# Nanobody design against an IS110 family transposase

The target is an IS110 family transposase from Pseudomonadota.

Target sequence: MFYLGIDVCKKTLDCMLLDTSTGKAKSKSIPNTSAGFVQLLEWLAKQKAPDAHVVLEPTGVYHEPAALALSDAGLTLSLVNPAQARQFAHGLG

Starting nanobody, numbered sequentially along the chain: DVQLQESGGGLVQAGGSLRLSCAASGSTDTFILSGWWRQAPGKEREFVARIIGDGGTYLADSVKGRFTISIDSAENTLALQMNRLKPEDTAVYYCFAIDYNQYWGQGTQVTVSS

Here is the predicted structure of the unmutated complex.
Amino acid sequence: MFYLGIDVCKKTLDCMLLDTSTGKAKSKSIPNTSAGFVQLLEWLAKQKAPDAHVVLEPTGVYHEPAALALSDAGLTLSLVNPAQARQFAHGLG
Amino acid sequence: DVQLQESGGGLVQAGGSLRLSCAASGSTDTFILSGWWRQAPGKEREFVARIIGDGGTYLADSVKGRFTISIDSAENTLALQMNRLKPEDTAVYYCFAIDYNQYWGQGTQVTVSS
Repeated sequence: MFYLGIDVCKKTLDCMLLDTSTGKAKSKSIPNTSAGFVQLLEWLAKQKAPDAHVVLEPTGVYHEPAALALSDAGLTLSLVNPAQARQFAHGLG
Repeated sequence: DVQLQESGGGLVQAGGSLRLSCAASGSTDTFILSGWWRQAPGKEREFVARIIGDGGTYLADSVKGRFTISIDSAENTLALQMNRLKPEDTAVYYCFAIDYNQYWGQGTQVTVSS
């Protein structure tokens, strides 16, 4: 099972994809734009994680475009408090 | 100002096929990230399929092997080919597209009789 932790900033999404079966993680930074959301979905497909469970922190209004786009694309999202988001973003280490 | 319009819905016997189309107005390159959701009476919306540029297609497990999603670039339309239809596929089908905003169609009814 894959989890995708997203640290949302005004201009960027700092993403970490965690494979819970192996404990391995991969990171990618993408623009916080519609083009960036497409890049993210393409990256997930290349990582064989097209259905990753997305975890992101609500950070004012900066997360709303990403949350809407990823949800509309059919991904499952959880909006979590900062402690839970940091745990996923840092992985198991 | 993009508007999406579904077509191709209707009544079909179980085991039959339908092809849904979604046309965009107000843009010439809308279907970079797009797909389909459906909603059966009394149920929550269910993701059906999405298609993205170089990332390919992704279909829900309930329709894998039976449905195919594609884009006709010449017509600027999104299509959903639905084969071996089951009564469980009965729903209103909505297309969506994500560009700078999220766009949704009004839905087209698919009814599969047993």

All structures and outcomes here are computed predictions rather than measurements, and real binding may differ.

## The CDR2 side and the neighboring CDR3

The first candidate is G53Y/G55R/F96E/D99Q. In the binder's CDR2, G53 grazes target E42 and G55 has no lasting contact. In CDR3, F96 rests against target D72 and A73, and the D99 backbone hydrogen bonds to target S34. Computed binding goes down sharply. The candidate has no reliable placement on the target, so its contacts are unknown. A glutamate beside target D72 could cause repulsion, but no single mutation can be blamed.

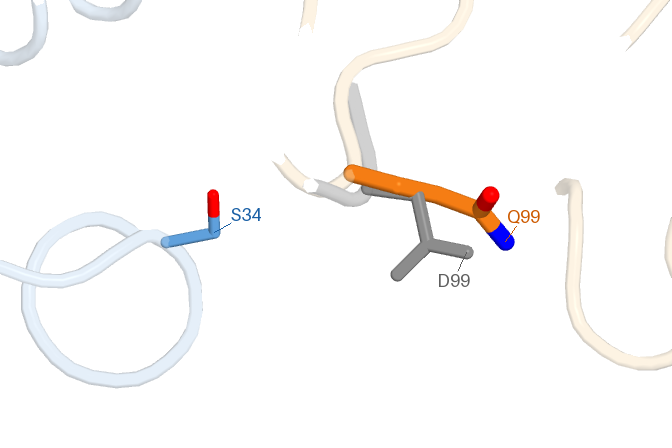
D99Q overlaid on the earlier pose near target S34, with the old side chain in gray, the new one in orange and the target in blue. Here and below, any dashes link polar atoms that lie close in one sampled model; only those that persist from model to model count as bonds in the text.

R50L/Y58K changes two CDR2 residues of the starting design. R50 hydrogen bonds to the backbone of target P50 and A73 and leans on A73, while Y58 lies against target P50 and D51. The pair is predicted to be deleterious, and no dependable complex emerges. Leucine cannot make the arginine's hydrogen bonds and lysine lacks the tyrosine's flat ring, so either loss could matter.

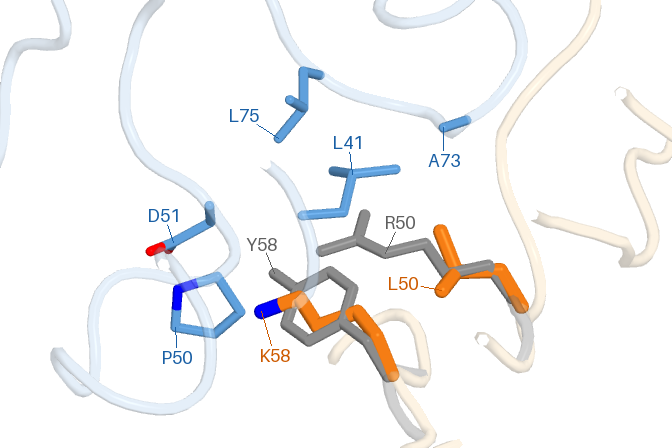
R50L/Y58K overlaid on the earlier pose, with target L41, P50, D51, A73 and L75.

G53K puts a lysine where the binder's glycine only brushes target E42. Predicted binding is greatly reduced, and the binding mode becomes uncertain. A nearby acid is apparently not enough to make a positive charge useful. The starting loop may depend on glycine's small size or flexibility.

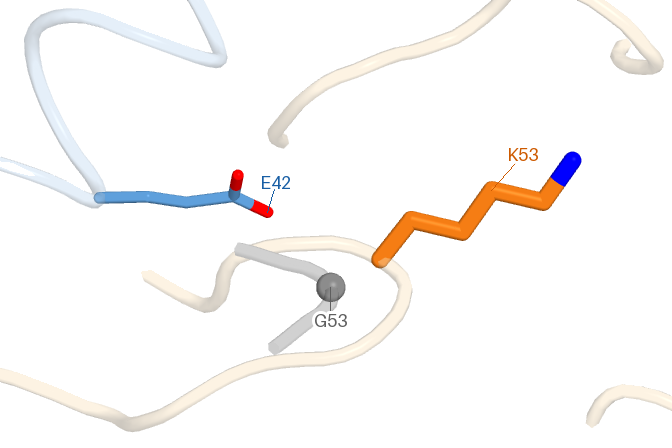
G53K superimposed on the earlier pose beside target E42.

R50M changes only the arginine that bonds to the backbone of target P50 and A73. It is predicted to be strongly deleterious, leaving no well-defined complex. Methionine keeps much of the length but has no side-chain hydrogen bond donor, which suggests that the polar tip of arginine matters.

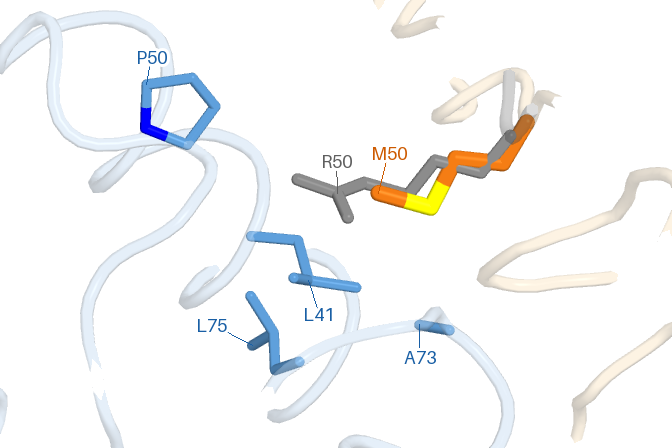
R50M overlaid on the earlier pose among target L41, P50, A73 and L75.

## The hydrophobic patch on the target helices

I98V shortens a CDR3 side chain that sits against target A69. Computed binding goes up, and this candidate replaces the start as the best design so far. V98 lightly touches target A69 and D72, while binder F96 loses its contact with target A73. A smaller branched residue may fit more easily against the helix, though the contacts do not clearly explain the gain.

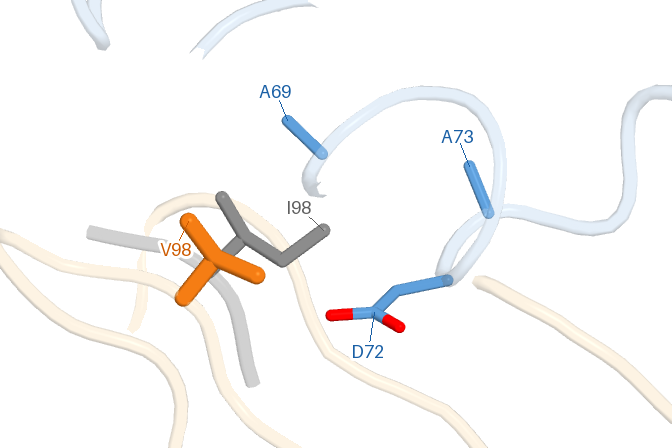
I98V with target A69, D72 and A73.

With V98 carried forward, L33M replaces a CDR1 leucine that meets target L41. Predicted binding is much reduced, and the new contacts cannot be assigned with confidence. Both residues are hydrophobic, so the site probably favors leucine's branched shape in particular.

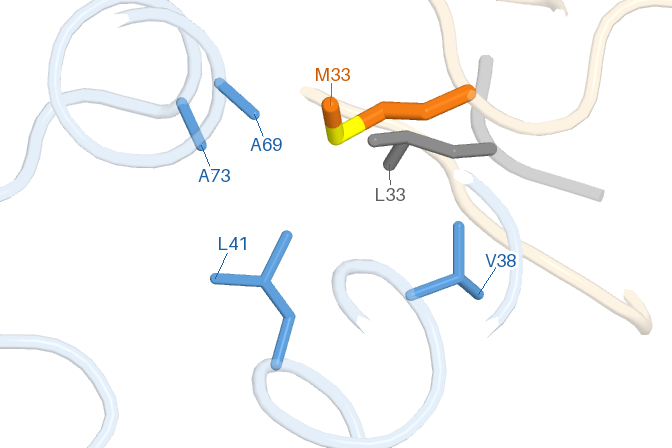
L33M with target V38, L41, A69 and A73.

R50S puts a small polar residue in place of the arginine bonded to the backbone of target P50 and A73. Computed binding drops steeply, with no trustworthy pose. Serine can donate a hydrogen bond but is probably too short to reach these partners. Together with R50M, this points to a need for both length and donor groups.

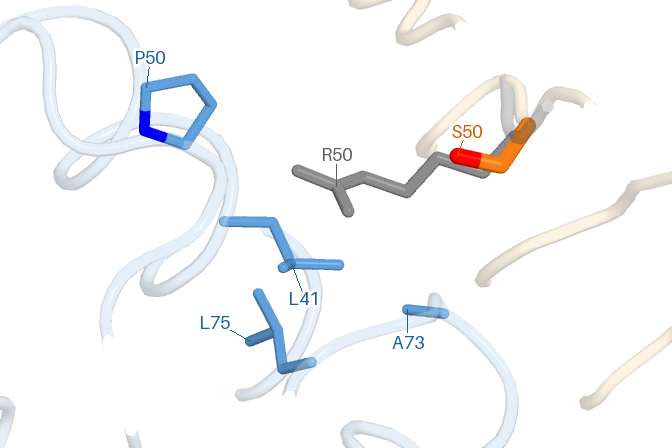
R50S superimposed on the earlier pose, with target L41, P50, A73 and L75.

I32L/Y58V/D99L/Y100N spans all three CDRs. Binder I32 contacts target V38, Y58 covers target P50 and D51, and D99 and Y100 skim target S34. The combination is predicted to be highly deleterious, and its placement is unresolved. Loss of the Y58 ring is a plausible contributor, but its effect cannot be separated from the others.

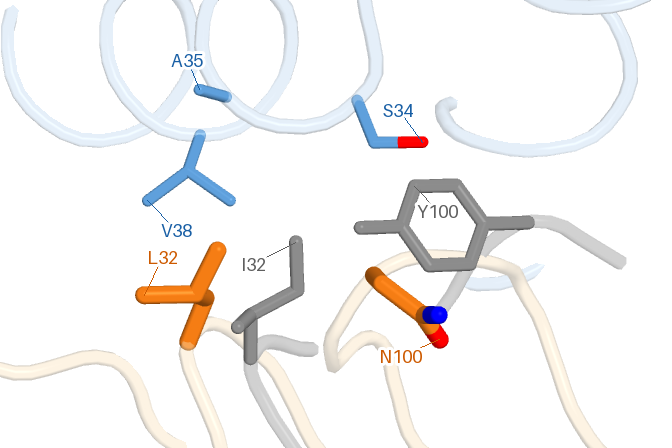
I32L/Y100N near target S34, A35 and V38.

In I32V/L33F, the CDR1 residue against target V38 shrinks and its neighbor against target L41 grows. Computed binding goes far down, and no convincing complex forms. Phenylalanine may crowd the space that leucine fills. That would agree with the shape preference suggested by L33M, although I32V may also contribute.

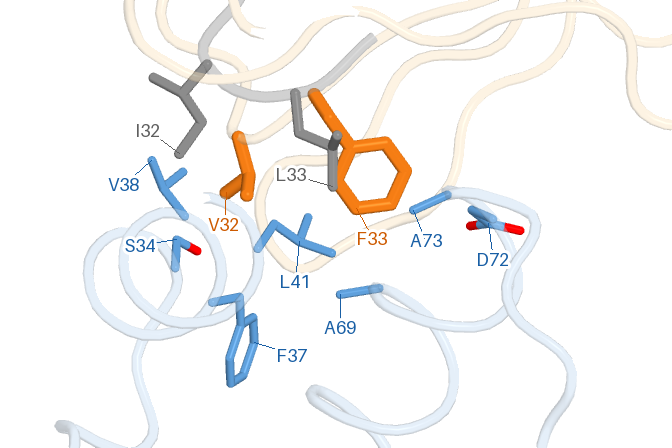
I32V/L33F with target residues including F37, V38, L41, A69 and A73.

R50L/F96W/D99S/Y100W replaces the arginine bonded to target P50 and A73, the phenylalanine against target D72, and two residues that graze target S34. Predicted binding is severely reduced, with no reliable contacts to inspect. Given the single mutations at binder position 50, losing the arginine could be enough to account for this, so little is learned about the CDR3 changes.

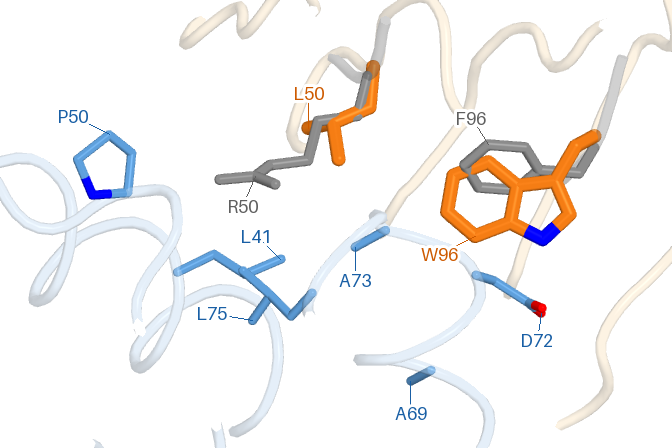
R50L/F96W overlaid on the earlier pose, with target L41, P50, A69, D72, A73 and L75.

I52Y introduces an aromatic ring where the CDR2 isoleucine nestles against target V38, L41 and E42. The mutation is predicted to be strongly deleterious, and the binder has no settled position. Tyrosine is probably too bulky to sit against this helix as isoleucine does.

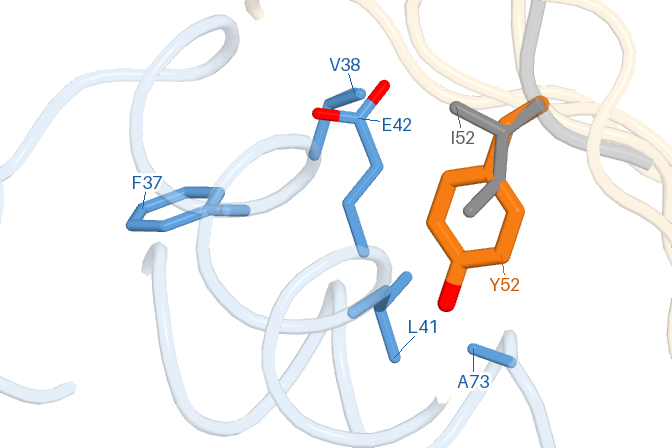
I52Y superimposed on the earlier pose, with target F37, V38, L41, E42 and A73.

## CDR3 and the CDR1 edge

V98I/Q102K restores the original isoleucine where V98 lightly touches target A69 and D72. It also replaces Q102, which lies along target L68 and hydrogen bonds to target D72. Computed binding goes down heavily, and the pose is uncertain. The reversal gives up an earlier gain, and lysine may be a poor geometric substitute for glutamine, but Q102K is not tested alone.

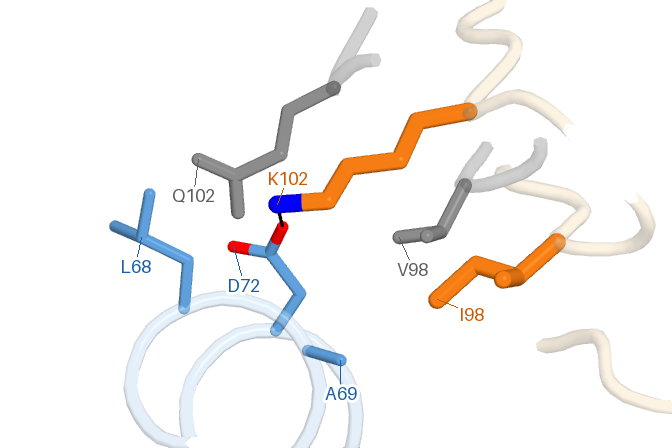
V98I/Q102K with target L68, A69 and D72.

Q102R changes the same glutamine at target L68 and D72, this time with V98 in place. Predicted binding is improved, and the mutation joins the best design so far. R102 keeps the contact with target L68 and forms a salt bridge with target D72. Its long stem likely preserves the packing while its charged tip pairs with the acid more favorably than a neutral amide can.

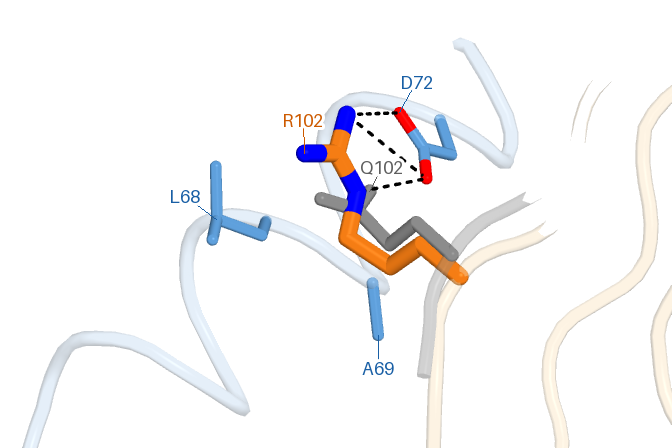
Q102R with target L68, A69 and D72.

I32G/Y100E alters two peripheral binder residues. By now I32 only brushes target S34 and V38, and Y100 is in faint contact with target S34. The pair is predicted to be beneficial, and both mutations are kept. G32 just reaches target V38, and E100 just reaches target S34, so the contacts do not explain the gain. Large hydrophobic side chains appear unnecessary at these positions.

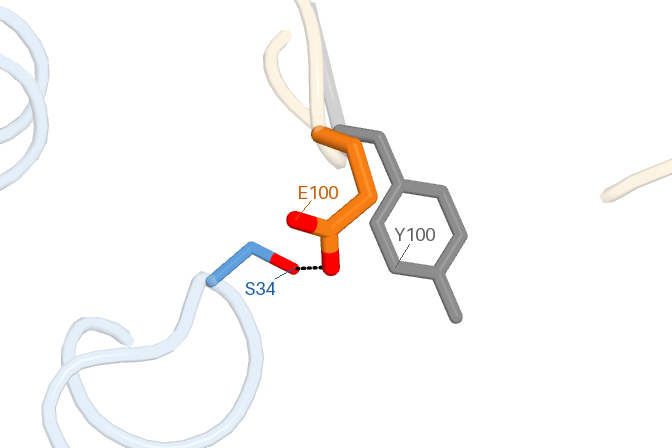
Y100E beside target S34.

## CDR2 along the helix bearing target E42

T30L/G53R/D54T/G56I combines one CDR1 mutation with three in CDR2. Binder T30 and G56 have no persistent contact, G53 grazes target V38, and D54 sits near the similarly charged target E42. Computed binding goes up, and all four mutations enter the best design so far.

I56 now rests on target E42 and A45, and T54 lightly touches that glutamate. Binder R50 gains packing against target L41, as does binder I52 against target V38. Relief of charge repulsion and added hydrophobic contact are the likely reasons, though neither is isolated. L30 and R53 make no consistent contact with the target. Since arginine is accepted here while G53K alone is strongly disfavored, tolerance at position 53 may depend on the surrounding loop.

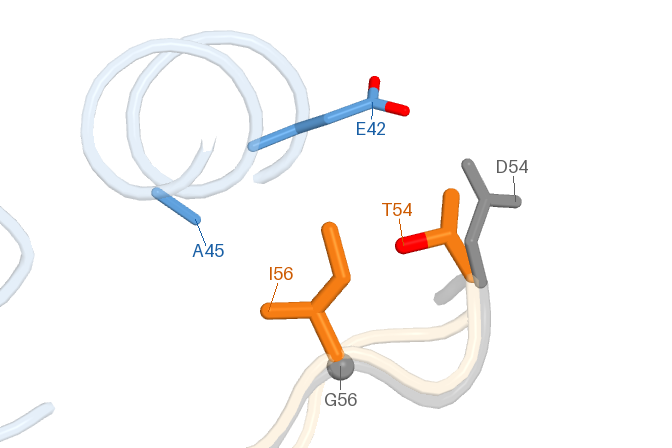
D54T/G56I with target E42 and A45.

I52Y returns in this remodeled loop, again replacing the isoleucine against target V38, L41 and E42. Predicted binding is greatly reduced, so I52 stays. This time the contacts can be read: Y52 lies on target L41, E42 and A45 and no longer packs against V38. Elsewhere, binder L33 loses target A73, R50 loses target L41, and I56 loses target E42.

New contacts form from binder W37 to target G74, from F96 to target A73, and from the D99 backbone to target S34, but they do not compensate. The larger ring seems to shift the whole interface away from its better fit.

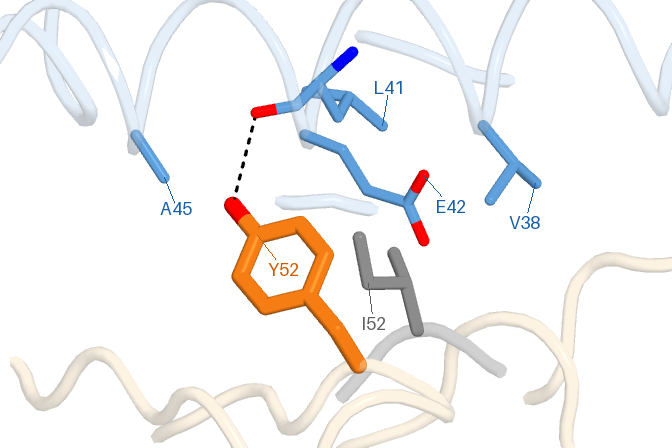
I52Y with target V38, L41, E42 and A45.

## The whole interface

The best design overall is T30L/I32G/G53R/D54T/G56I/I98V/Y100E/Q102R. Its predicted binding is greatly improved over the start, and its interface is modeled with confidence.

Final sequence: DVQLQESGGGLVQAGGSLRLSCAASGSTDLFGLSGWWRQAPGKEREFVARIIRTGITYLADSVKGRFTISIDSAENTLALQMNRLKPEDTAVYYCFAVDENRYWGQGTQVTVSS

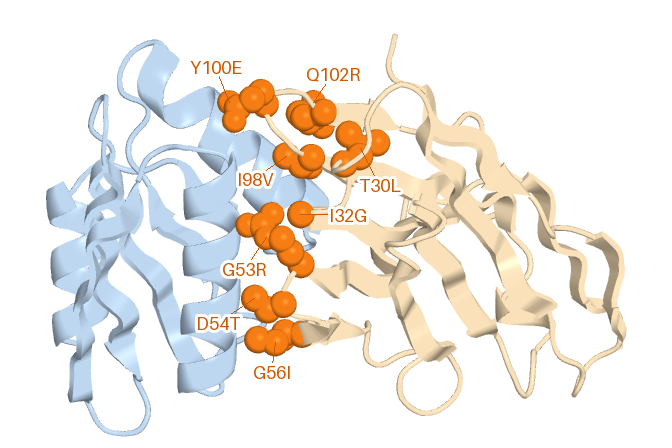
The final complex, with the target in pale blue, the binder in pale orange and side chains that differ from the start as orange spheres.

The predictions favor branched aliphatic side chains against the target helices. Binder L33 meets target L41, A69 and A73, and I52 meets target V38, L41 and E42. I56 extends this surface to target E42 and A45, while the compact V98 fits against target A69 and D72.

They also favor arginine at two polar anchors: binder R50, which hydrogen bonds to the backbone of target P50 and A73, and R102, which pairs with target D72. At the edge, binder E100 hydrogen bonds to target S34 in the final model. Aromatic residues complete the interface, with binder W37, F96 and W104 around target D72, F47 on target A73 and G74, and Y58 on target P50 and D51. None of these aromatics is mutated alone, so their roles are inferred mainly from their contacts.

The predictions disfavor replacing R50, exchanging L33 for a more flexible or larger residue, and putting tyrosine at position 52. An acid at binder position 54, close to target E42, is probably also best avoided. Adding positive charge near a target acid is not enough by itself, and appears to help only where the side chain and its loop also fit.